A phenylalanine on a helix of the target, with another a turn away and charged residues nearby, marks the site of this antibody Fv. The target is a T2SS/T4P/T4SS family ATPase from Lysinibacillus, possibly just one domain of it. All structures and binding changes here are a computational model's predictions, not observations.

Target: MQNFETVVEQKCEQLLLKAYNFGASDILLVPESVHYRIYFRKYDRLLHAGELPHDLAERMISFYKFLAALDISERRKPHLYN

Starting Fv: VH: EVKLEESGGGLVQPGGSMKLSCAASGFTSIPLLFDWVRQSPEKGLEWVAEILKILGILAIHYAESVKGRFTVSRDDSKSSVYLQMNSLRAEDTGIYYCSGGMGSYWGQGTLVTVSA VL: QVVLTQSPGIMSASPGEKVTITCSASSSISDVYWFQQKPGTSPKLWIYSTSNLESGVPARFRGSGSGTSYSLTISRMEAEDAATYYCQQRSGRPSTFGGGTKLEIK

Computed backbone of the complex, before any changes:
Amino acid sequence: MQNFETVVEQKCEQLLLKAYNFGASDILLVPESVHYRIYFRKYDRLLHAGELPHDLAERMISFYKFLAALDISERRKPHLYN
Amino acid sequence: EVKLEESGGGLVQPGGSMKLSCAASGFTSIPLLFDWVRQSPEKGLEWVAEILKILGILAIHYAESVKGRFTVSRDDSKSSVYLQMNSLRAEDTGIYYCSGGMGSYWGQGTLVTVSA
Amino acid sequence: QVVLTQSPGIMSASPGEKVTITCSASSSISDVYWFQQKPGTSPKLWIYSTSNLESGVPARFRGSGSGTSYSLTISRMEAEDAATYYCQQRSGRPSTFGGGTKLEIK
């Protein structure tokens, strides 16, 4: 049995790194009826980057809200939108 | 089974020092975020410190009441978090919990008593 | 720092009664986390990010609120719900807890 919350934190970190390596300015987590969709935005381009189960996405959003409240600036850090 | 386990508590005189340890076991990867939270009958739960390591960035914050006296650190190779407590005061007495995953995991706590 | 004021400090409820516990913030915050604690045990995460029940928490619990006003509601009190409940905010630095609400069963 995987420890769900540490999976959440690791997925949050991995998604940030993927967006950073892609050069995305924004990560969008968009709720749909059975899942959330992930998009990376770079200028006027939008890349479909995957899906997340609702429970996992809600926990990831919670962790990202915590991160956004920290004063840890990265010049290339993508902004989270949901 | 994932587990956080605190150790290192005990009796100490005012002005003394003590180092608490939190061992994380059973995790596929240890939490990125750890908190130290203490509890006393007088104050209930009191947040003490946090340590976050993400994307090579280390972020550490302290409660004002302990800033300058307490130092939190982590050693991921040992799956452990530490709280170095210096210049201890009677007001620091309480049960000290290690917490991870934004409150999803808690140890059993370790008692720190600061008394002459 | 953000002060969280919980109300009431202590209360009793009969089985089947609706229970509401409040958590008021001294300034606007994004969300709260609720913890349940029984004597001799560590706190347990109960509700995360205001309204999301932690795994295993009974559906009779509900979290709500925004800005400076947050609540935990039990639609029908059960004996096992007797505990102390704490709210926490993580939006500001430092993070802070409320003073707790001790909920007893009549």
């Amino acid at each position: 049995m995987q420890n769900f919350e540490t999976v959440v934190e690791q997925k949050c970190e991995q998604l940030l790194l993927k967006a950073y390596n892609f050069g995305a300015s924004d990560i969008l987590l968009v709720p749909e009826s059975v899942h959330y969709r992930i998009y990376f935005r770079k200028y006027d381009r939008l890349l479909h980057a995957g899906e997340l189960p609702h429970d996992l996405a809600e926990r990831m959003i919670s962790f990202y809200k915590f991160l956004a409240a920290l004063d840890i600036s990265e010049r290339r850090k993508p902004h989270l939108y949901n | 089974e994932v587990k956080l386990e605190e150790s290192g508590g005990g009796l100490v005189q005012p002005g003394g020092s003590m180092k608490l340890s939190c061992a994380a076991s059973g995790f596929t990867s240890i939490p990125l975020l750890f908190d130290w939270v203490r509890q006393s009958p007088e104050k209930g739960l009191e947040w003490v410190a946090e340590i976050l390591k993400i994307l090579g960035i280390l972020a550490i914050h302290y409660a004002e009441s302990v800033k300058g006296r307490f130092t939190v650190s982590r050693d991921d190779s040992k799956s452990s978090v530490y709280l170095q407590m210096n210049s201890l005061r009677a007001e620091d007495t309480g049960i000290y919990y290690c917490s991870g995953g934004m409150g999803s995991y808690w140890g059993q706590g370790t008692l720190v008593t600061v008394s002459a | 720092q953000v002060v969280l004021t919980q109300s009431p400090g202590i209360m009793s409820a009969s089985p089947g009664e609706k229970v509401t516990i409040t958590c008021s913030a001294s300034s606007s915050i994004s969300d709260v986390y609720w913890f349940q604690q029984k004597p001799g045990t560590s706190p347990k995460l109960w509700i995360y990010s205001t309204s999301n029940l932690e795994s295993g928490v009974p559906a009779r619990f509900r979290g709500s609120g925004s800005g400076t006003s947050y609540s935990l509601t039990i639609s029908r009190m059960e004996a096992e719900d007797a505990a102390t409940y704490y709210c926490q905010q993580r939006s500001g630095r430092p993070s802070t807890f409320g003073g707790g609400t001790k909920l007893e069963i009549k």

HC and LC mark the antibody's heavy and light chains, each numbered sequentially, and unmarked residues are the target's. Each variant is built on and compared with the parent, the best design so far.

## Variant 1

What do HC Leu32 to Ile and LC Arg90 to Lys do? The leucine lies against Glu9 and Glu13, its backbone hydrogen-bonded to Glu9, and the arginine rests on Phe66.

Prediction: Little changes in silico. Both similar side chains keep the same contacts.

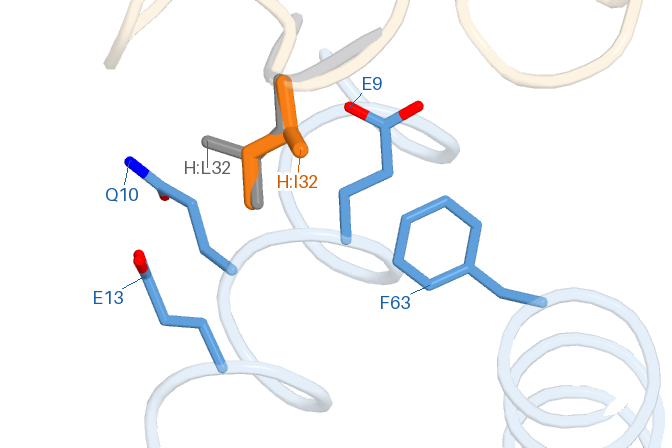
HC Leu32 to Ile near Glu9, Gln10, Glu13 and Phe63, with the old side chain gray, the new orange and the target blue. These views use one predicted model apiece and draw its polar contacts as dashes; the text counts only contacts that most of the models share.

## Variant 2

How about HC Met102 to Asn with LC Ser91 to Ile? The methionine, in CDR-H3, sits against Phe63 and Phe66, while the serine grazes Ala69.

Prediction: The variant badly underperforms in silico, with no reliable docked structure. A short polar amide probably suits the aromatic patch poorly, though the isoleucine may contribute.

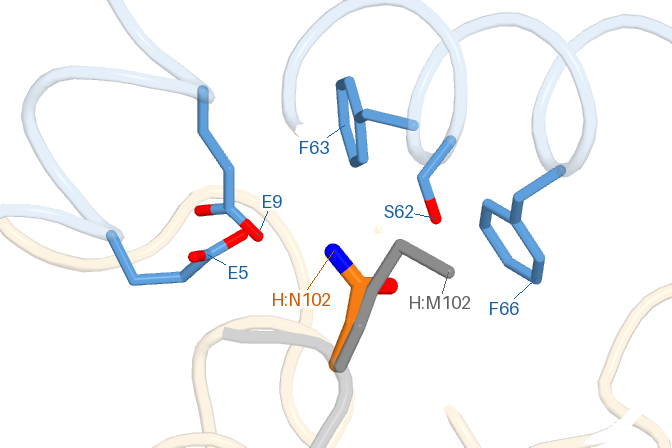
HC Met102 to Asn, overlaid on the parent's pose, near Phe63 and Phe66.

## Variant 3

What follows from HC Ser29 to Leu and LC Asp31 to Glu? The serine touches Gln10, and the aspartate hardly reaches Lys65.

Prediction: The modelled interaction holds steady. The leucine stays on Gln10, and the glutamate gains a Ser62 hydrogen bond and a Lys65 salt bridge, without evident benefit.

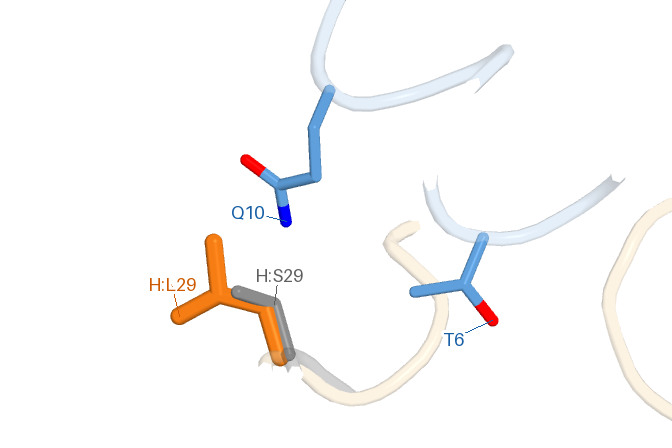
HC Ser29 to Leu beside Thr6 and Gln10.

## Variant 4

What if LC Asp31 to Glu accompanies LC Tyr48 to Glu? This framework tyrosine hydrogen-bonds to Asp55 and leans on Arg59.

Prediction: The pair is predicted to destabilize the complex. LC Glu48 pairs with Arg59 but loses the Asp55 bond, and LC Glu31 bonds to Ser62. Since the latter was tolerated earlier, losing the tyrosine is the likelier cause.

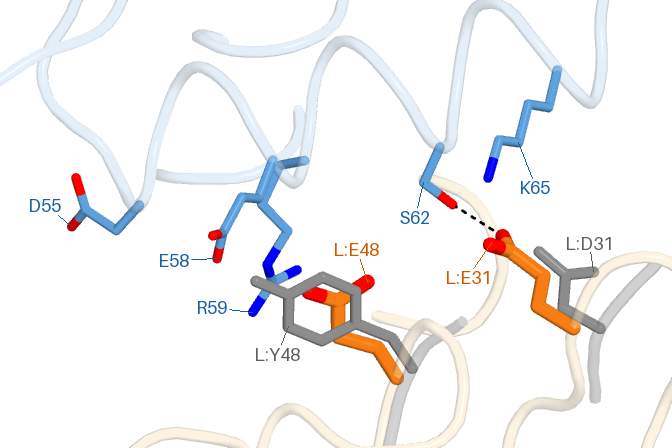
LC Tyr48 to Glu and Asp31 to Glu near Asp55, Arg59, Ser62 and Lys65.

## Variant 5

What about LC Asn52 to Arg and LC Leu53 to Tyr? These CDR-L2 residues only brush Glu58 and Arg59, respectively.

Prediction: It is a tie in silico. The arginine forms a salt bridge with Glu58, perhaps too exposed to water to matter, and the tyrosine finds no lasting partner.

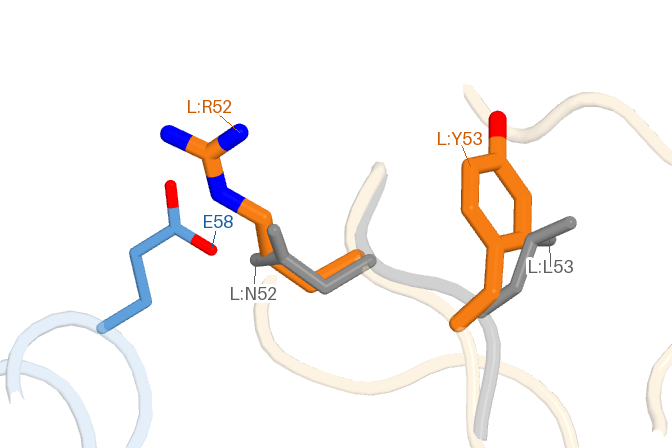
LC Asn52 to Arg and Leu53 to Tyr, with Glu58.

## Variant 6

How do HC Leu33 to Tyr and HC Ile54 to Phe fare? The leucine contacts Phe66, and the isoleucine, in CDR-H2, meets Glu13 and Leu67.

Prediction: The modelled interaction gets stronger, and this becomes the parent. HC Tyr33 stays on Phe66, while HC Phe54 adds Cys12, Leu16 and Phe63. Its ring plausibly fills a hydrophobic hollow between the helices.

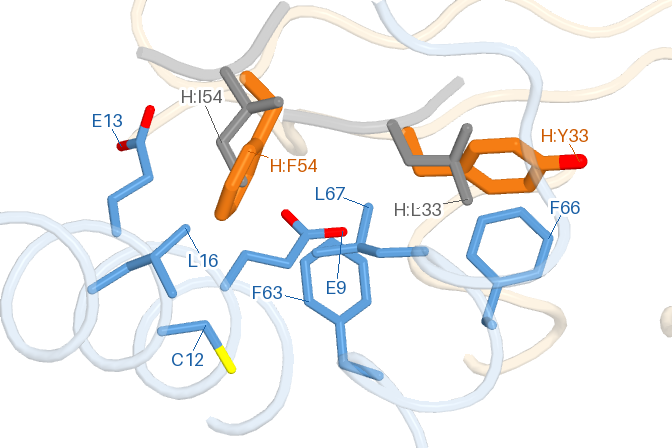
HC Ile54 to Phe and Leu33 to Tyr among Cys12, Leu16, Phe63, Phe66 and Leu67.

## Variant 7

What comes of HC Tyr33 to Leu plus HC Met102 to Leu? Both residues touch Phe66, and the methionine also meets Phe63.

Prediction: Modelled binding is essentially unchanged, so the parent stays. Each leucine contacts both rings. Hydrophobic bulk seems sufficient here, hinting that HC Phe54 drove the previous gain.

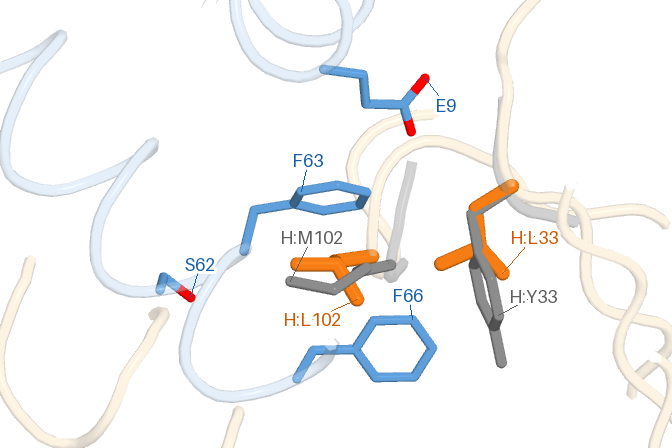
HC Met102 to Leu and Tyr33 to Leu beside Phe63 and Phe66.

## Variant 8

Where do HC Leu52 to Tyr and LC Glu54 to Leu lead? The leucine skims Phe63, Leu67, Leu70 and Ile72, and the glutamate pairs with Arg59.

Prediction: They are predicted to destabilize the complex severely, leaving no trustworthy pose. A hydroxyl among hydrophobic residues, the removed salt bridge, or both could be responsible.

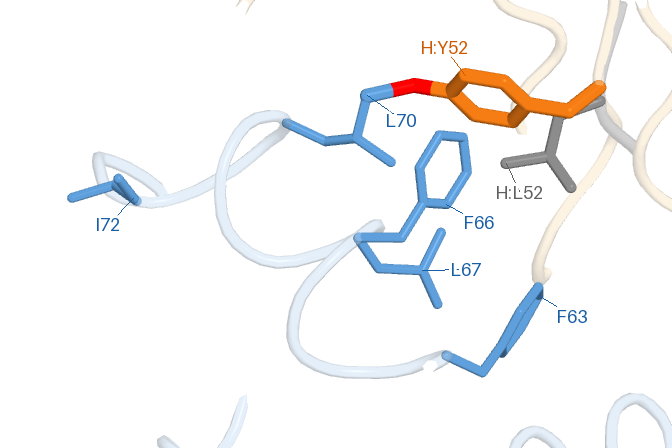
HC Leu52 to Tyr near Phe63, Leu67, Leu70 and Ile72.

## Variant 9

What happens with HC Ser29 to Lys and LC Asp31 to Asn? In this parent, the serine grazes Thr6 and Gln10, and the aspartate pairs with Lys65.

Prediction: The variant matches the parent in silico. The lysine lies against Gln10, and the asparagine gives up the salt bridge, which appears dispensable.

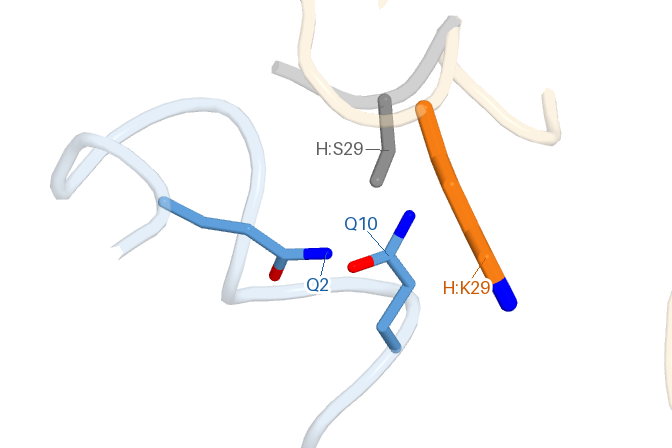
HC Ser29 to Lys beside Gln2 and Gln10.

## Variant 10

What is the effect of HC Gly101 to Val and LC Ser91 to His? The glycine hardly touches Glu5 and Glu9, and the serine only brushes Ala69.

Prediction: The variant outperforms in silico and becomes the parent. The valine settles against Glu9, possibly filling a gap or stiffening CDR-H3. The histidine remains marginal, though neither change is tested alone.

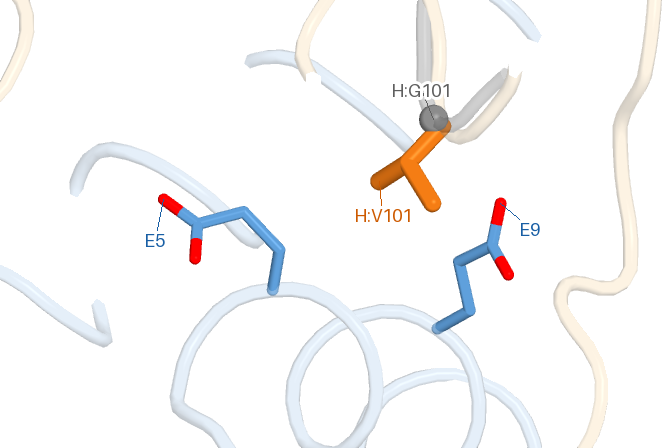
HC Gly101 to Val beside Glu5 and Glu9.

## Variant 11

How about HC Phe54 to Met with LC Ser49 to Arg? The ring contacts Cys12, Glu13, Leu16, Phe63 and Leu67, while the serine skims Ser62 and Lys65.

Prediction: The modelled interaction gets much weaker. The methionine misses Leu16. The arginine bonds to Glu58 and Ser62 but nears the positive Lys65, and LC Tyr33 and LC Tyr48 lose Ser62. Poorer filling and crowding may both count.

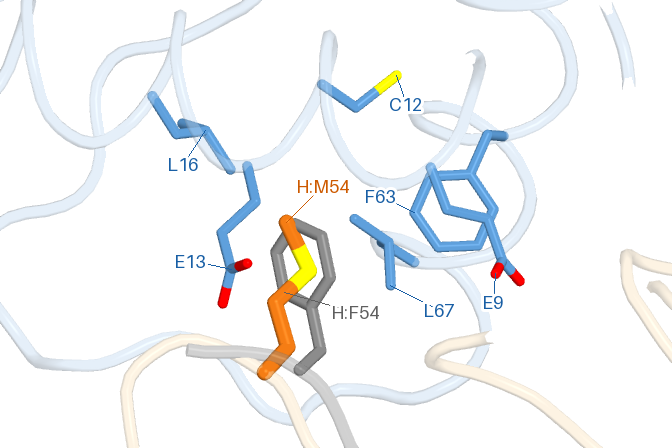
HC Phe54 to Met among Cys12, Leu16, Phe63 and Leu67.

## Variant 12

What do HC Tyr33 to Glu and LC Ser55 to Tyr bring? The tyrosine rests on Phe66, its backbone bonded to Glu9, and the serine grazes Arg59.

Prediction: This pair underperforms sharply in silico. The glutamate keeps both contacts, and LC Tyr55 gains Asp55 and Arg59, so lost contacts are not the explanation. A negative charge beside Phe66 and Glu9 may be costly.

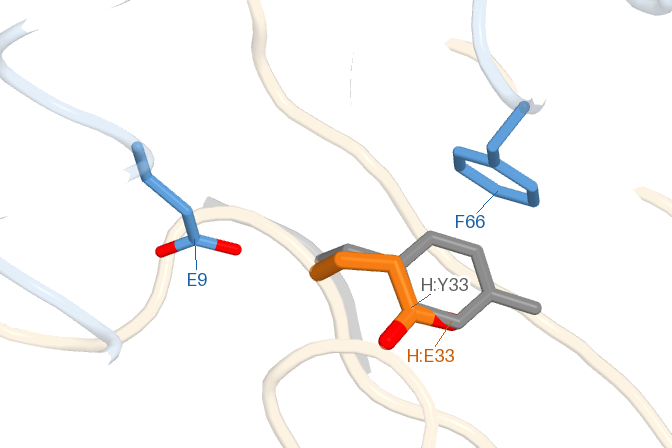
HC Tyr33 to Glu beside Glu9 and Phe66.

## Variant 13

What if LC Tyr48 to Arg joins LC Asn52 to Tyr? The tyrosine now lies on Arg59 and Ser62, and the asparagine brushes Glu58.

Prediction: The modelled interaction gets weaker. The arginine pairs with Asp55 but sits near Arg59, LC Tyr52 meets Glu58, and LC Tyr33 loses its Ser62 bond. This mixed-charge patch seems to prefer a neutral ring at LC 48 to either charge.

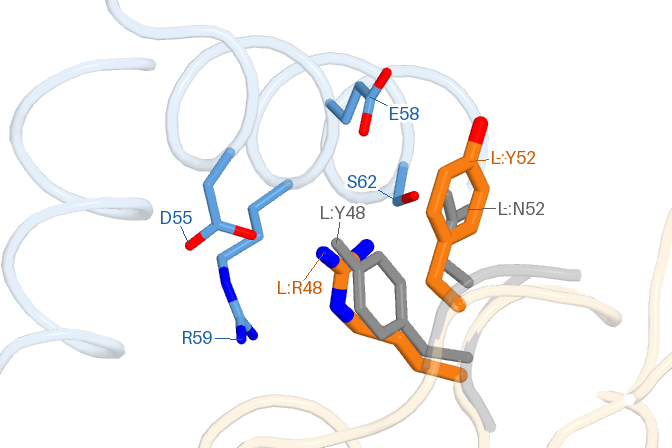
LC Tyr48 to Arg and Asn52 to Tyr near Asp55, Glu58, Arg59 and Ser62.

## Variant 14

How do HC Ser29 to Tyr and LC Ser55 to Arg fare? The HC serine bonds to Gln2 and touches Gln10, while the LC serine hardly reaches Arg59.

Prediction: They are predicted to stabilize the complex and are carried forward. The tyrosine keeps only Gln10. The arginine reaches Met1, hydrogen-bonds to Asn3 and forms a salt bridge with Glu5, making it the likelier contributor.

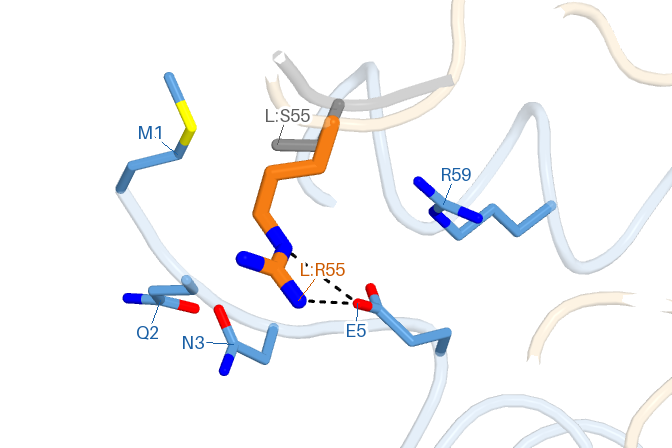
LC Ser55 to Arg near Met1, Asn3, Glu5 and Arg59.

## Variant 15

What follows from HC Tyr33 to Gly and LC His91 to Met? The tyrosine still contacts Phe66 and Glu9, and the histidine skims Ala69.

Prediction: The modelled interaction gets far weaker. Glycine keeps the Glu9 backbone bond but leaves Phe66, and LC Arg55 loses Asn3. The methionine reaches Lys65, Phe66 and Ala69, apparently without making up for the missing side chain.

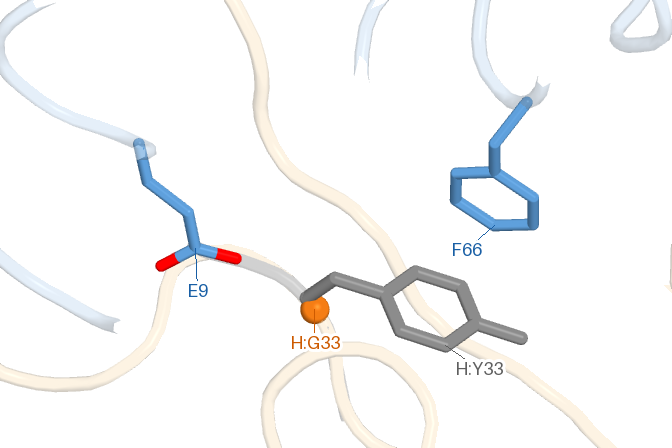
HC Tyr33 to Gly beside Glu9 and Phe66.

## Variant 16

What about LC Tyr33 to Trp and LC Arg93 to Gly? The tyrosine hydrogen-bonds to Ser62, and the arginine rests on Leu70.

Prediction: Computed stability stays level. Both contacts fade, suggesting that neither is essential.

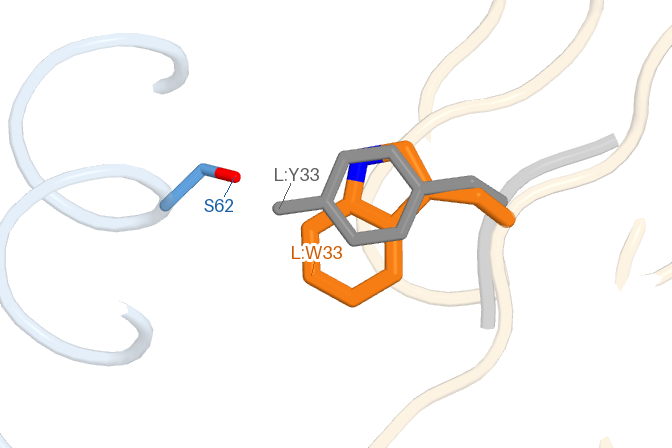
LC Tyr33 to Trp beside Ser62.

## Variant 17

Where do HC Leu52 to Phe and HC Tyr105 to Gln lead? The leucine skims Phe63, Leu67, Leu70 and Ile72, and the tyrosine lies against Glu5.

Prediction: The variant underperforms in silico. The phenylalanine presses closer to those hydrophobic residues, while the glutamine only grazes Glu5 and Thr6. Lost tyrosine packing could explain this, as could crowding at HC 52.

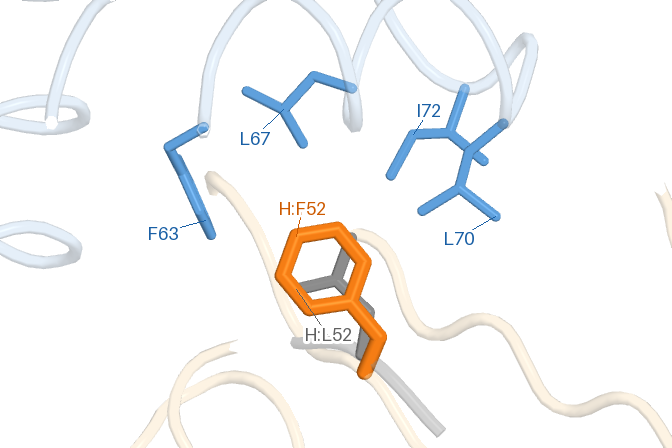
HC Leu52 to Phe among Phe63, Leu67, Leu70 and Ile72.

## Variant 18

What comes of LC Arg55 to Lys with LC Arg93 to Tyr? The first arginine engages Met1, Asn3 and Glu5, and the second touches Leu70.

Prediction: The modelled interaction is about the same. The lysine keeps only the Asn3 hydrogen bond, and the tyrosine just brushes Leu70. The Glu5 salt bridge therefore seems optional.

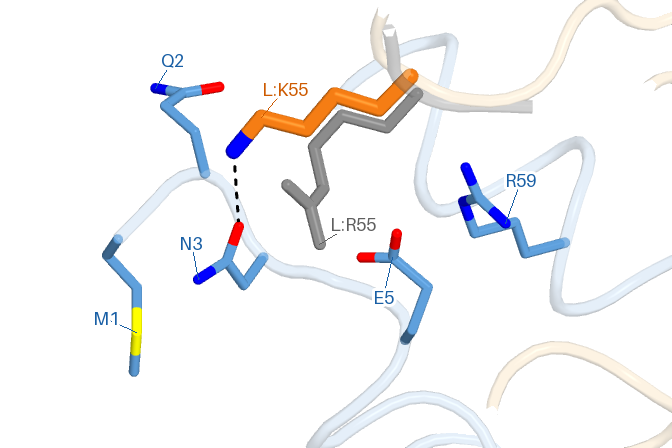
LC Arg55 to Lys near Met1, Asn3 and Glu5.

## What the target wants

Variant 14 is the best overall and far outperforms the start in silico. It carries HC Tyr29, Tyr33, Phe54 and Val101, with LC Arg55 and His91.

Final Fv: VH: EVKLEESGGGLVQPGGSMKLSCAASGFTYIPLYFDWVRQSPEKGLEWVAEILKFLGILAIHYAESVKGRFTVSRDDSKSSVYLQMNSLRAEDTGIYYCSGVMGSYWGQGTLVTVSA VL: QVVLTQSPGIMSASPGEKVTITCSASSSISDVYWFQQKPGTSPKLWIYSTSNLERGVPARFRGSGSGTSYSLTISRMEAEDAATYYCQQRHGRPSTFGGGTKLEIK

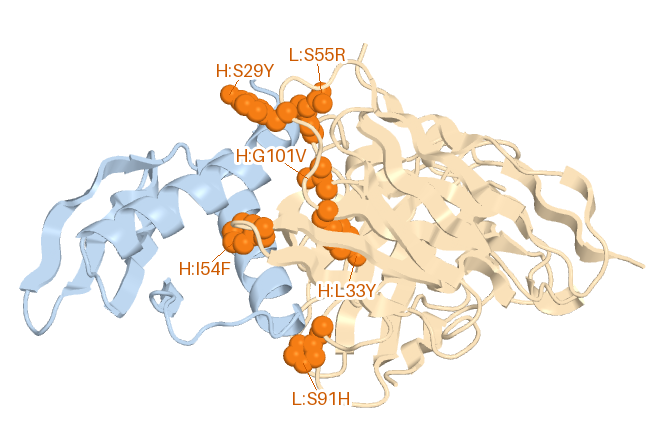
The final complex, target pale blue and binder pale orange, with changed side chains as orange spheres.

Changes came in pairs, so individual roles are inferred. The predictions favor hydrophobic cover for Phe63 and Phe66, from Tyr or Leu at HC 33 and Met or Leu at HC 102, plus Phe at HC 54 reaching Cys12, Leu16 and Leu67. Along the first helix, they favor Val at HC 101 and Tyr at HC 105, alongside backbone hydrogen bonds to Glu9 and Glu13. On the light chain, they favor Tyr48 against Arg59 and Arg or Lys at position 55 reaching Asn3.

They disfavor variants with Glu or Gly at HC 33, Asn at HC 102, a ring at HC 52, a charge at LC 48, Arg at LC 49, or the loss of LC Glu54. Extra salt bridges at the rim bring no dependable predicted gain.